Side-chain changes in a minibinder against a Big-1 domain-containing protein

The binder covers a surface of the target, a Big-1 domain-containing protein, made mostly of β-strands. An exposed strand near the N-terminus offers backbone hydrogen bonds, while strands later in the chain present a patch of mixed nonpolar and polar side chains.

Target sequence: MIFGFNTDIRHEDTVYHVQSEAREGEQLLQTQVFVRGRCIGKRAIPYGPGAGKGFQTNDQDMEKRLRELHRESVDAIRDGKLDSILDKRETQEALAAVKELDLEWINASSVHSSGALTMQIRVTDGGATVEGARLTLRFARPDAAPYYAQVLTDAKGHAEMSVRVDEKSLDDSSVVVQASFDGRTATRKFQLKAAS

Starting binder, 92 residues: MRVYFSEFLSEYEMIVMVDFDGVFPPGINVEEVVADFDSGEFRIYQLDPGNTSVYLRIPRTARFTVTLTDENGEEKEFSVDAEKDVELLNDN

Computed backbone of the complex, before any changes:
Amino acid sequence: MIFGFNTDIRHEDTVYHVQSEAREGEQLLQTQVFVRGRCIGKRAIPYGPGAGKGFQTNDQDMEKRLRELHRESVDAIRDGKLDSILDKRETQEALAAVKELDLEWINASSVHSSGALTMQIRVTDGGATVEGARLTLRFARPDAAPYYAQVLTDAKGHAEMSVRVDEKSLDDSSVVVQASFDGRTATRKFQLKAAS
Amino acid sequence: MRVYFSEFLSEYEMIVMVDFDGVFPPGINVEEVVADFDSGEFRIYQLDPGNTSVYLRIPRTARFTVTLTDENGEEKEFSVDAEKDVELLNDN
Repeated sequence: MIFGFNTDIRHEDTVYHVQSEAREGEQLLQTQVFVRGRCIGKRAIPYGPGAGKGFQTNDQDMEKRLRELHRESVDAIRDGKLDSILDKRETQEALAAVKELDLEWINASSVHSSGALTMQIRVTDGGATVEGARLTLRFARPDAAPYYAQVLTDAKGHAEMSVRVDEKSLDDSSVVVQASFDGRTATRKFQLKAAS
Repeated sequence: MRVYFSEFLSEYEMIVMVDFDGVFPPGINVEEVVADFDSGEFRIYQLDPGNTSVYLRIPRTARFTVTLTDENGEEKEFSVDAEKDVELLNDN
């Protein structure tokens, strides 16, 4: 069972969604902070037999500890001290992620040939190319499980991804592309159409 | 109620946002969200006033039921199939 708390809080014109949860299967108390649908940082504290000095002997003690962790996180945001309570690496990556990368589908008009969908993507940041960005494709088809592919952008910020798909299925298919670089991300969804 | 893609965590898991803004009349707070997965996993979230969403780490093929309980004890239930019901936030 997972039990959790949720709070939205505004600080300096940014709305932070704070979600704290007890992950019983992993024996973790975890807080995650989201801005505009994206996780910008998290913190986890072990509990139960593997937690060392902490003790959680029943559900009420676990709930009390989780509520304290949650309140601490909310108060830190209110005080402008979010980075003091989250993993510093994740906080730095998440703050950078608030500035979105730009995604462009270069070959949108000529994507299907020889039984394959081929997508050529360029990633930029304010017009500058981004090398080494990780692109993840989620291809959704009406009668199959989603297909996933990953590729890195080259020195020109370009990446190419291919997936086998029948042309007949394209009209009911979609592709989600997420780029990730140094904790920064962008996500775009493309509806597909068969060539006429 | 709508479910939006947030991010990929791996080839097998993703984070989605369950958005229930507007499911209850204006001024009515949702106080509890329960997600009951076909796998048998069960998640309960207690919400402060004004909160309109929860984030779930899920298998990309997850099927689950979301039950929303407002401050008056009224419940609304929604079924989710992650393969069919997940949308993009801010998609054009």

The binder's fourth strand and the following loop pair with the backbone of target I2, G4 and N6. Binder Y55 rests against target H17, F34 and G37, and binder F5, F8 and L88 cover the patch around target V176 and Q178. All structures and effects on binding are computed estimates, untested by experiment. Each variant is built on and compared with the incumbent, the best design so far.

1. After R43→K, the binder is predicted to bind more loosely. In the fourth strand, arginine lies against target I2, whereas lysine only grazes target E21. Both are positive, so the lost packing is a likelier cause than charge. The starting design remains the incumbent.

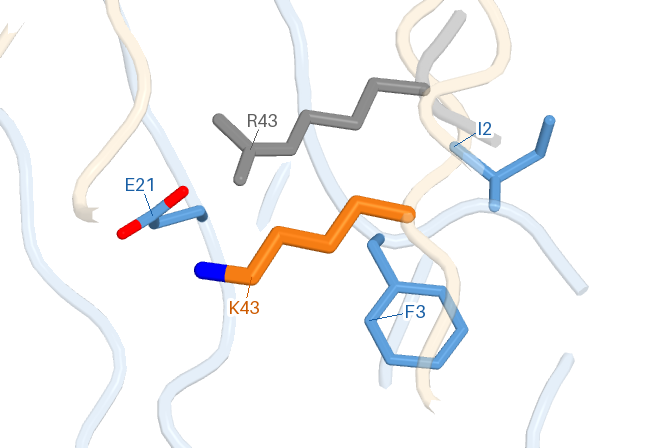
R43→K, with the old side chain in gray, the new one in orange and target I2, F3 and E21 in blue. Each close-up shows one of several predicted models, with close polar atoms joined by dashes; the text counts only contacts that most of the models share.

2. Grafting F42→K onto the incumbent improves its modeled grip. This fourth-strand position keeps its backbone hydrogen bond to target I2 but stops packing against target M1. No new contact explains the gain, though lysine may suit a partly exposed site better than a hydrophobic ring does. K42 is carried forward.

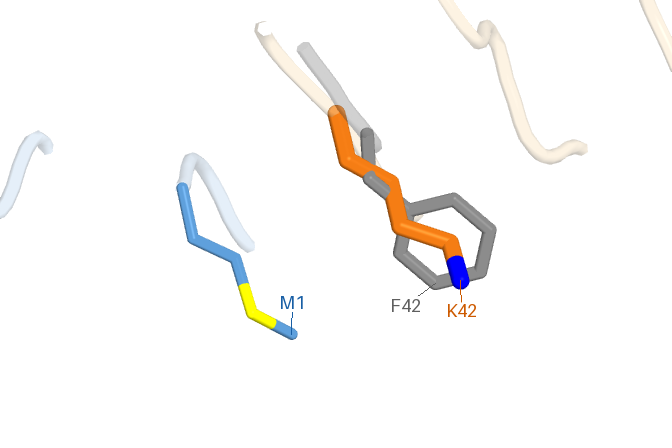
F42→K beside target M1.

3. R43→Y is predicted to be neutral for binding. Tyrosine leans on target I2 as arginine does, which suggests that covering I2 matters more than carrying a charge. Binder Y45 stops packing on target E21 here as in variant 1, so that loss alone is unlikely to explain lysine's penalty. R43 stays.

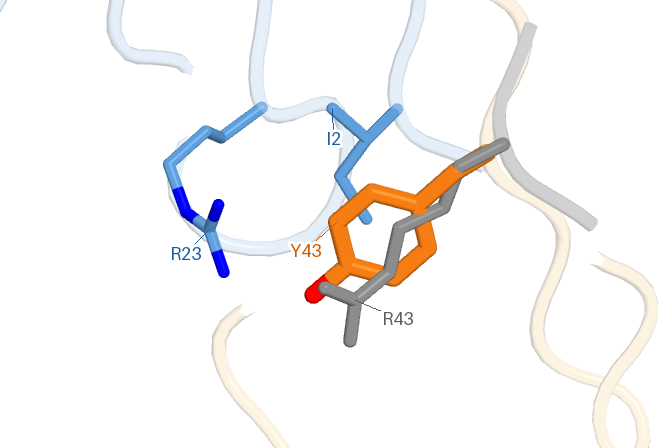
R43→Y with target I2 and R23.

4. D91→Y against the incumbent: the predicted advantage goes to the incumbent. Aspartate, in the binder's C-terminal tail, only brushes target R188, while tyrosine settles against target R38 and T187. The added packing leaves the setback unexplained, and D91 is kept.

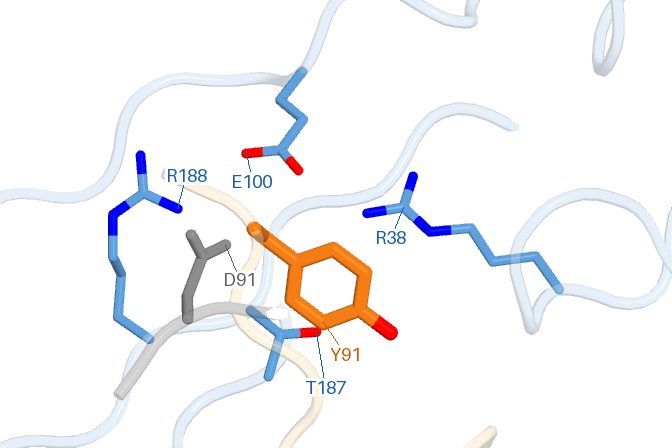
D91→Y near target R38, T187 and R188, with the old binder laid onto the new pose.

5. After L88→Q, binding is expected to weaken. The tail leucine rests on target T187 and K189; glutamine scarcely reaches target Q178, and the pose shifts. A polar amide is probably a poor partner for the threonine methyl group and the lysine's hydrocarbon stem. L88 stays.

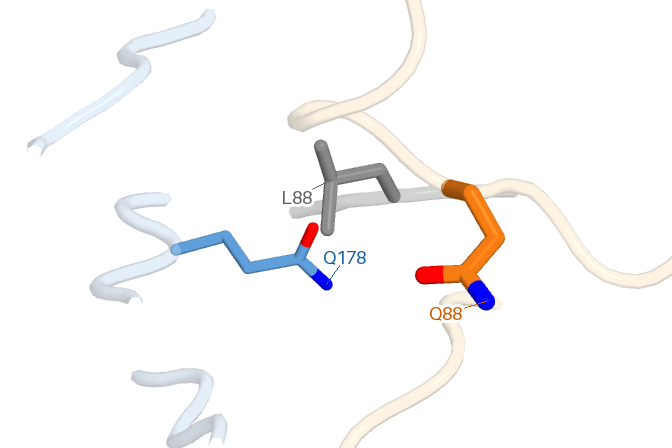
L88→Q near target Q178, with the old binder superimposed on the new pose.

6. Grafting L88→F onto the incumbent leaves its computed grip unchanged. The ring trades leucine's packing partners for target R138 and V176, and its backbone hydrogen-bonds to target K189. One nonpolar contact seems to substitute for another, and the incumbent stands.

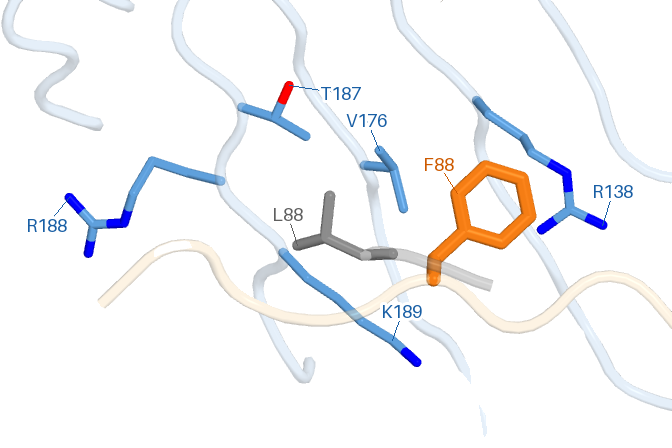
L88→F among target R138, V176, T187 and K189.

7. Applied to this binder, L47→S is predicted to be neutral. Serine gives up most of this fourth-strand position's contact with target N6. Nearby, binder N51 and T52 gain hydrogen bonds to target D8, and binder S53 to target H17, which may offset the loss. L47 is retained.

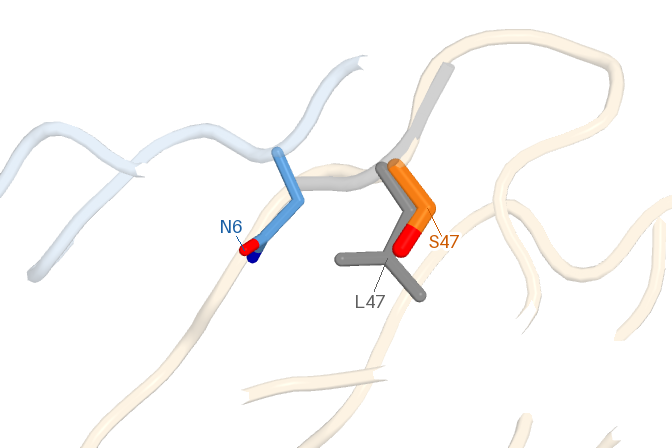
L47→S beside target N6.

8. V54→I against the incumbent: a tie in predicted binding. Valine, in the fifth strand, sits just within reach of target N6 and Q19, and isoleucine adds only a glancing contact with target H17. The extra carbon apparently finds little to bury against, and V54 stays.

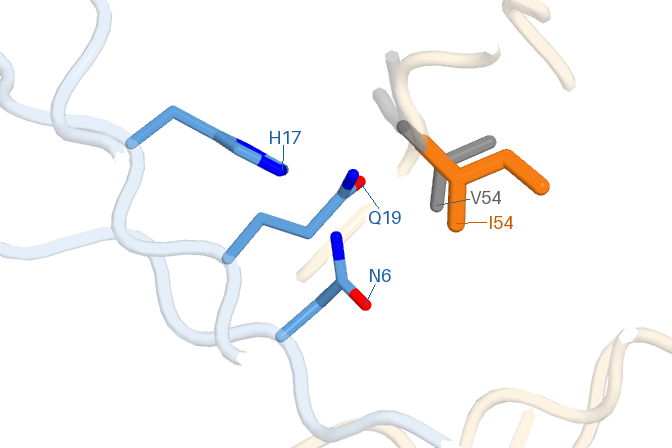
V54→I with target N6, H17 and Q19.

9. After R60→V, the binder is expected to bind far more loosely. Either loop residue packs against target Y148, so the contacts do not explain the drop. Arginine's long, charged side chain may engage an aromatic ring in a way that short, branched valine cannot. R60 is kept.

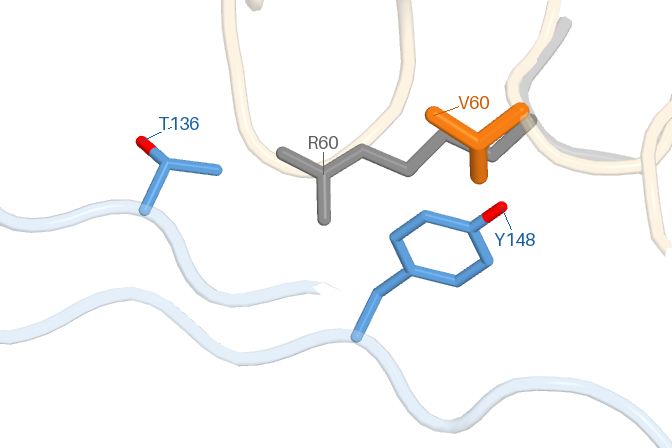
R60→V near target T136 and Y148.

10. Introducing A82→L greatly loosens the modeled grip. This loop position keeps its backbone hydrogen bond to target R138, but binder K42 loses its bond to target I2, and binder I44 and Y45 lose packing on target F3 and Q19, respectively. The added bulk may disturb how the binder sits, outweighing gains such as a salt bridge from binder E13 to target R23. A82 stays.

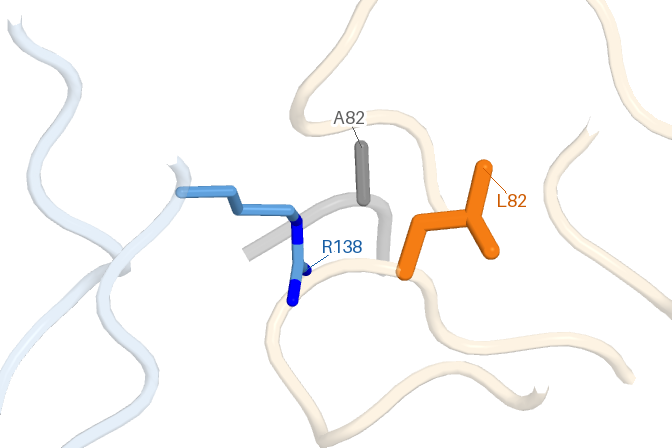
A82→L beside target R138.

11. L89→N is predicted to have little effect on binding. The tail leucine skims target R36 and G37, and asparagine skims target T187. Although binder L88 comes off target K189, position 89 seems peripheral enough to accept a polar side chain. The incumbent is unchanged.

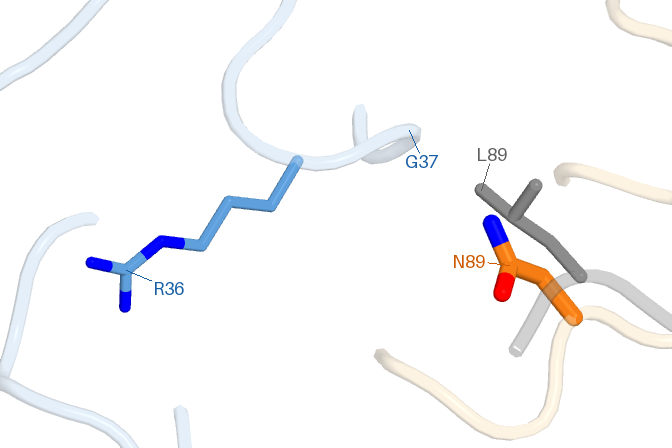
L89→N with target R36 and G37.

12. E41→M against the incumbent: a large predicted advantage to the incumbent. Early in the fourth strand, glutamate makes only faint contact with target I2, as methionine does with target M1. Binder L88 loses its packing on target K189, but that is tolerated in variant 11, so the contacts offer no clear cause.

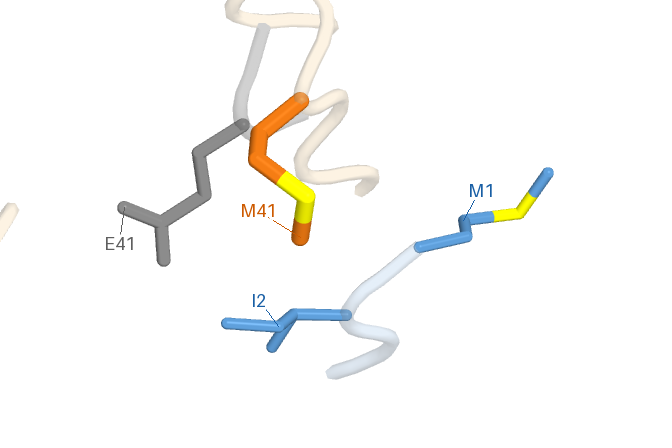
E41→M near target M1 and I2.

13. After D91→W, the binder is expected to bind as before. A marginal contact with target R188 gives way to an equally marginal one with target T187. Since tryptophan is tolerated, neither added bulk nor lost charge alone accounts for tyrosine's result in variant 4. D91 remains.

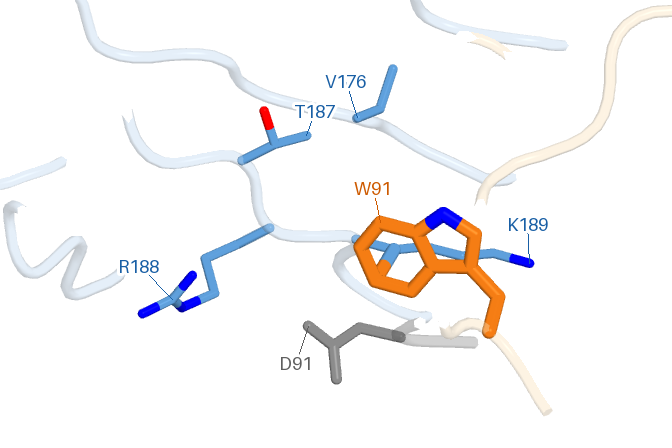
D91→W with target V176, T187, R188 and K189.

14. Grafting E41→R onto the incumbent loosens its predicted grip. Arginine finds no lasting partner in place of glutamate's light touch on target I2, and binder Q46 exchanges packing on target F3 for a hydrogen bond to target R67. Together with variant 12, this suggests that the negative charge helps indirectly. E41 stays.

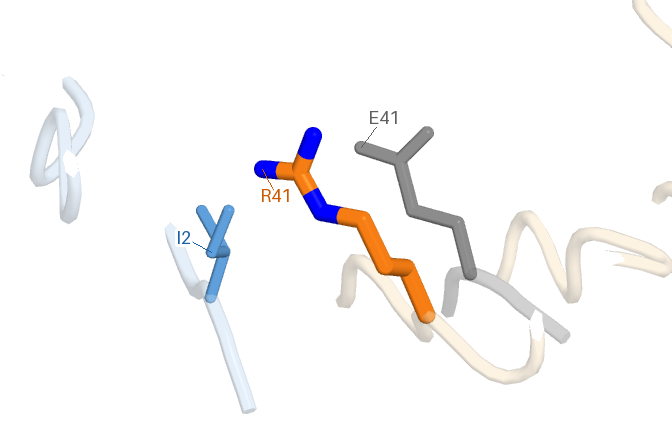
E41→R beside target I2.

15. Y55→F is predicted to be detrimental to binding. This fifth-strand residue keeps its packing on target H17, F34 and G37 and its backbone hydrogen bond to target Q19. However, binder K42 loses its bond to target I2, and binder I44 and Q46 come away from target F3. The hydroxyl may indirectly support the strand pairing, and Y55 is retained.

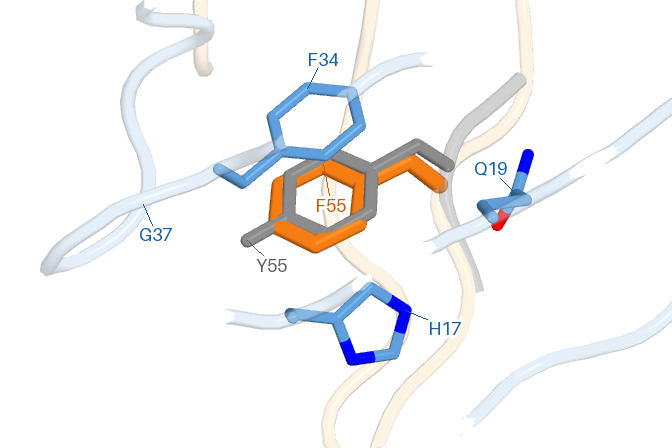
Y55→F among target H17, Q19, F34 and G37.

16. L88→Y against the incumbent: computed binding is level. In place of leucine's contacts with target T187 and K189, tyrosine lies against target R138 and V176 and hydrogen-bonds to that arginine. Phenylalanine also ties, so the nonpolar ring probably matters more than the hydroxyl. L88 stays.

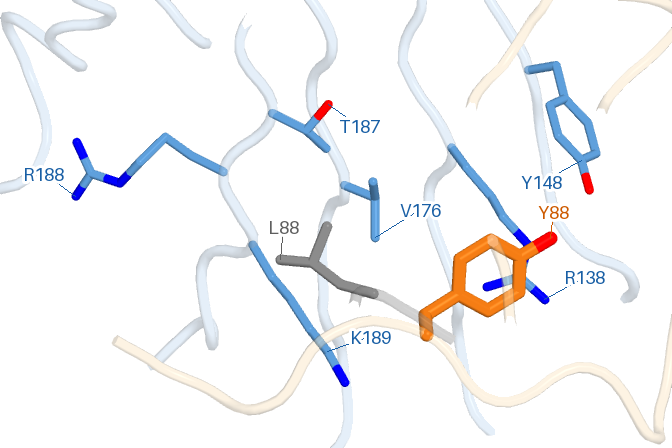
L88→Y with target R138, V176, T187 and K189.

17. After E11→I, the binder is predicted to bind more tightly. The loop glutamate hardly meets target Q150, whereas isoleucine sits against target A149, and binder F8 gains packing on target V176. A nonpolar side chain is cheaper to bury than a carboxylate and plausibly extends the hydrophobic contact around binder F8. I11 is carried forward alongside K42.

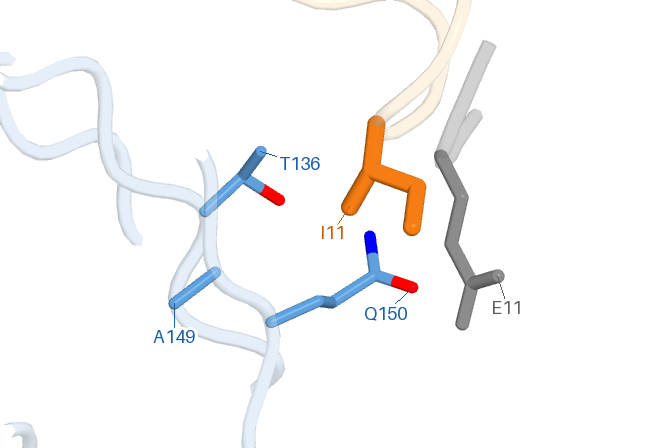
E11→I near target T136, A149 and Q150.

18. Grafting R60→V onto the new incumbent loosens its modeled grip. Valine again keeps the contact with target Y148, but binder F5 and F8 lose target V176, and F8 also loses target L137, while F5 picks up target T187. A penalty in both backgrounds suggests that arginine helps seat this side of the binder. R60 stays.

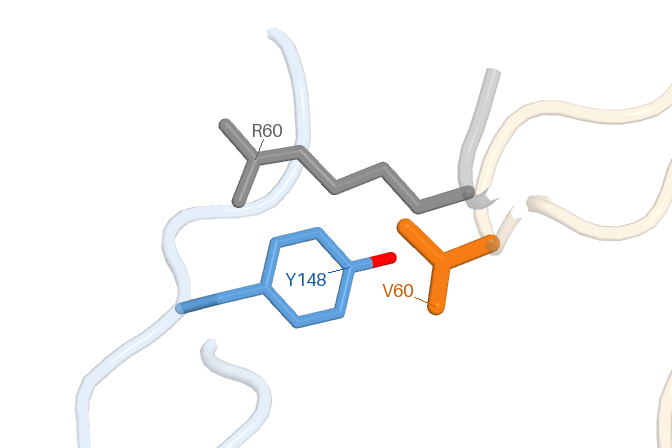
R60→V beside target Y148.

The best design overall is variant 17, carrying F42→K + E11→I, and its predicted binding is far better than that of the start.

Final binder: MRVYFSEFLSIYEMIVMVDFDGVFPPGINVEEVVADFDSGEKRIYQLDPGNTSVYLRIPRTARFTVTLTDENGEEKEFSVDAEKDVELLNDN

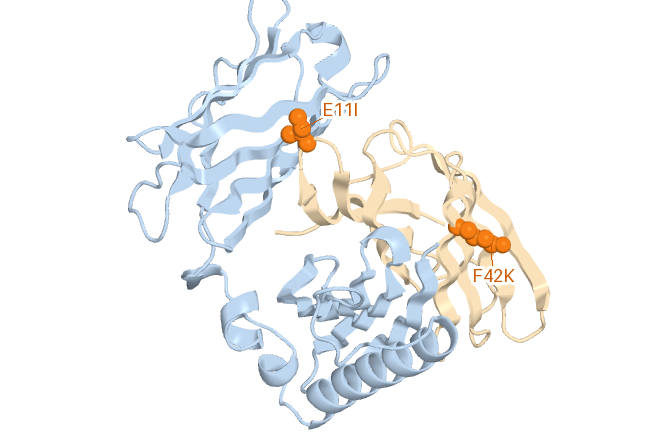
The final complex, with the target in pale blue, the binder in pale orange and the side chains changed by F42→K + E11→I as orange spheres.

Against this target, the predictions favor a binder whose residues 42, 44, 46 and 48 pair through their backbone with target I2, G4 and N6. Binder Y45 packs beside that pairing, Y55 covers target H17 and F34, and the rings of binder F5 and F8 occupy the patch around target V176. The roles of binder F5, F8 and Y45 rest on modeled contacts alone, since no variant alters them.

Along the binder's pairing strand, the predictions prefer glutamate at 41, lysine over phenylalanine at 42, and arginine or tyrosine at 43 to cover target I2. Elsewhere in the binder they favor nonpolar isoleucine at 11, tyrosine at 55, arginine at 60, small alanine at 82, and leucine or an aromatic ring at 88. Positions 47, 54 and 89 tolerate the replacements tried.

The changes to avoid, by the same predictions, are methionine or arginine at binder position 41, lysine at 43, phenylalanine at 55, valine at 60, leucine at 82, glutamine at 88 and tyrosine at 91. Several of these keep or add local contacts and still weaken computed binding, so a change is best judged across the whole interface, especially the strand pairing.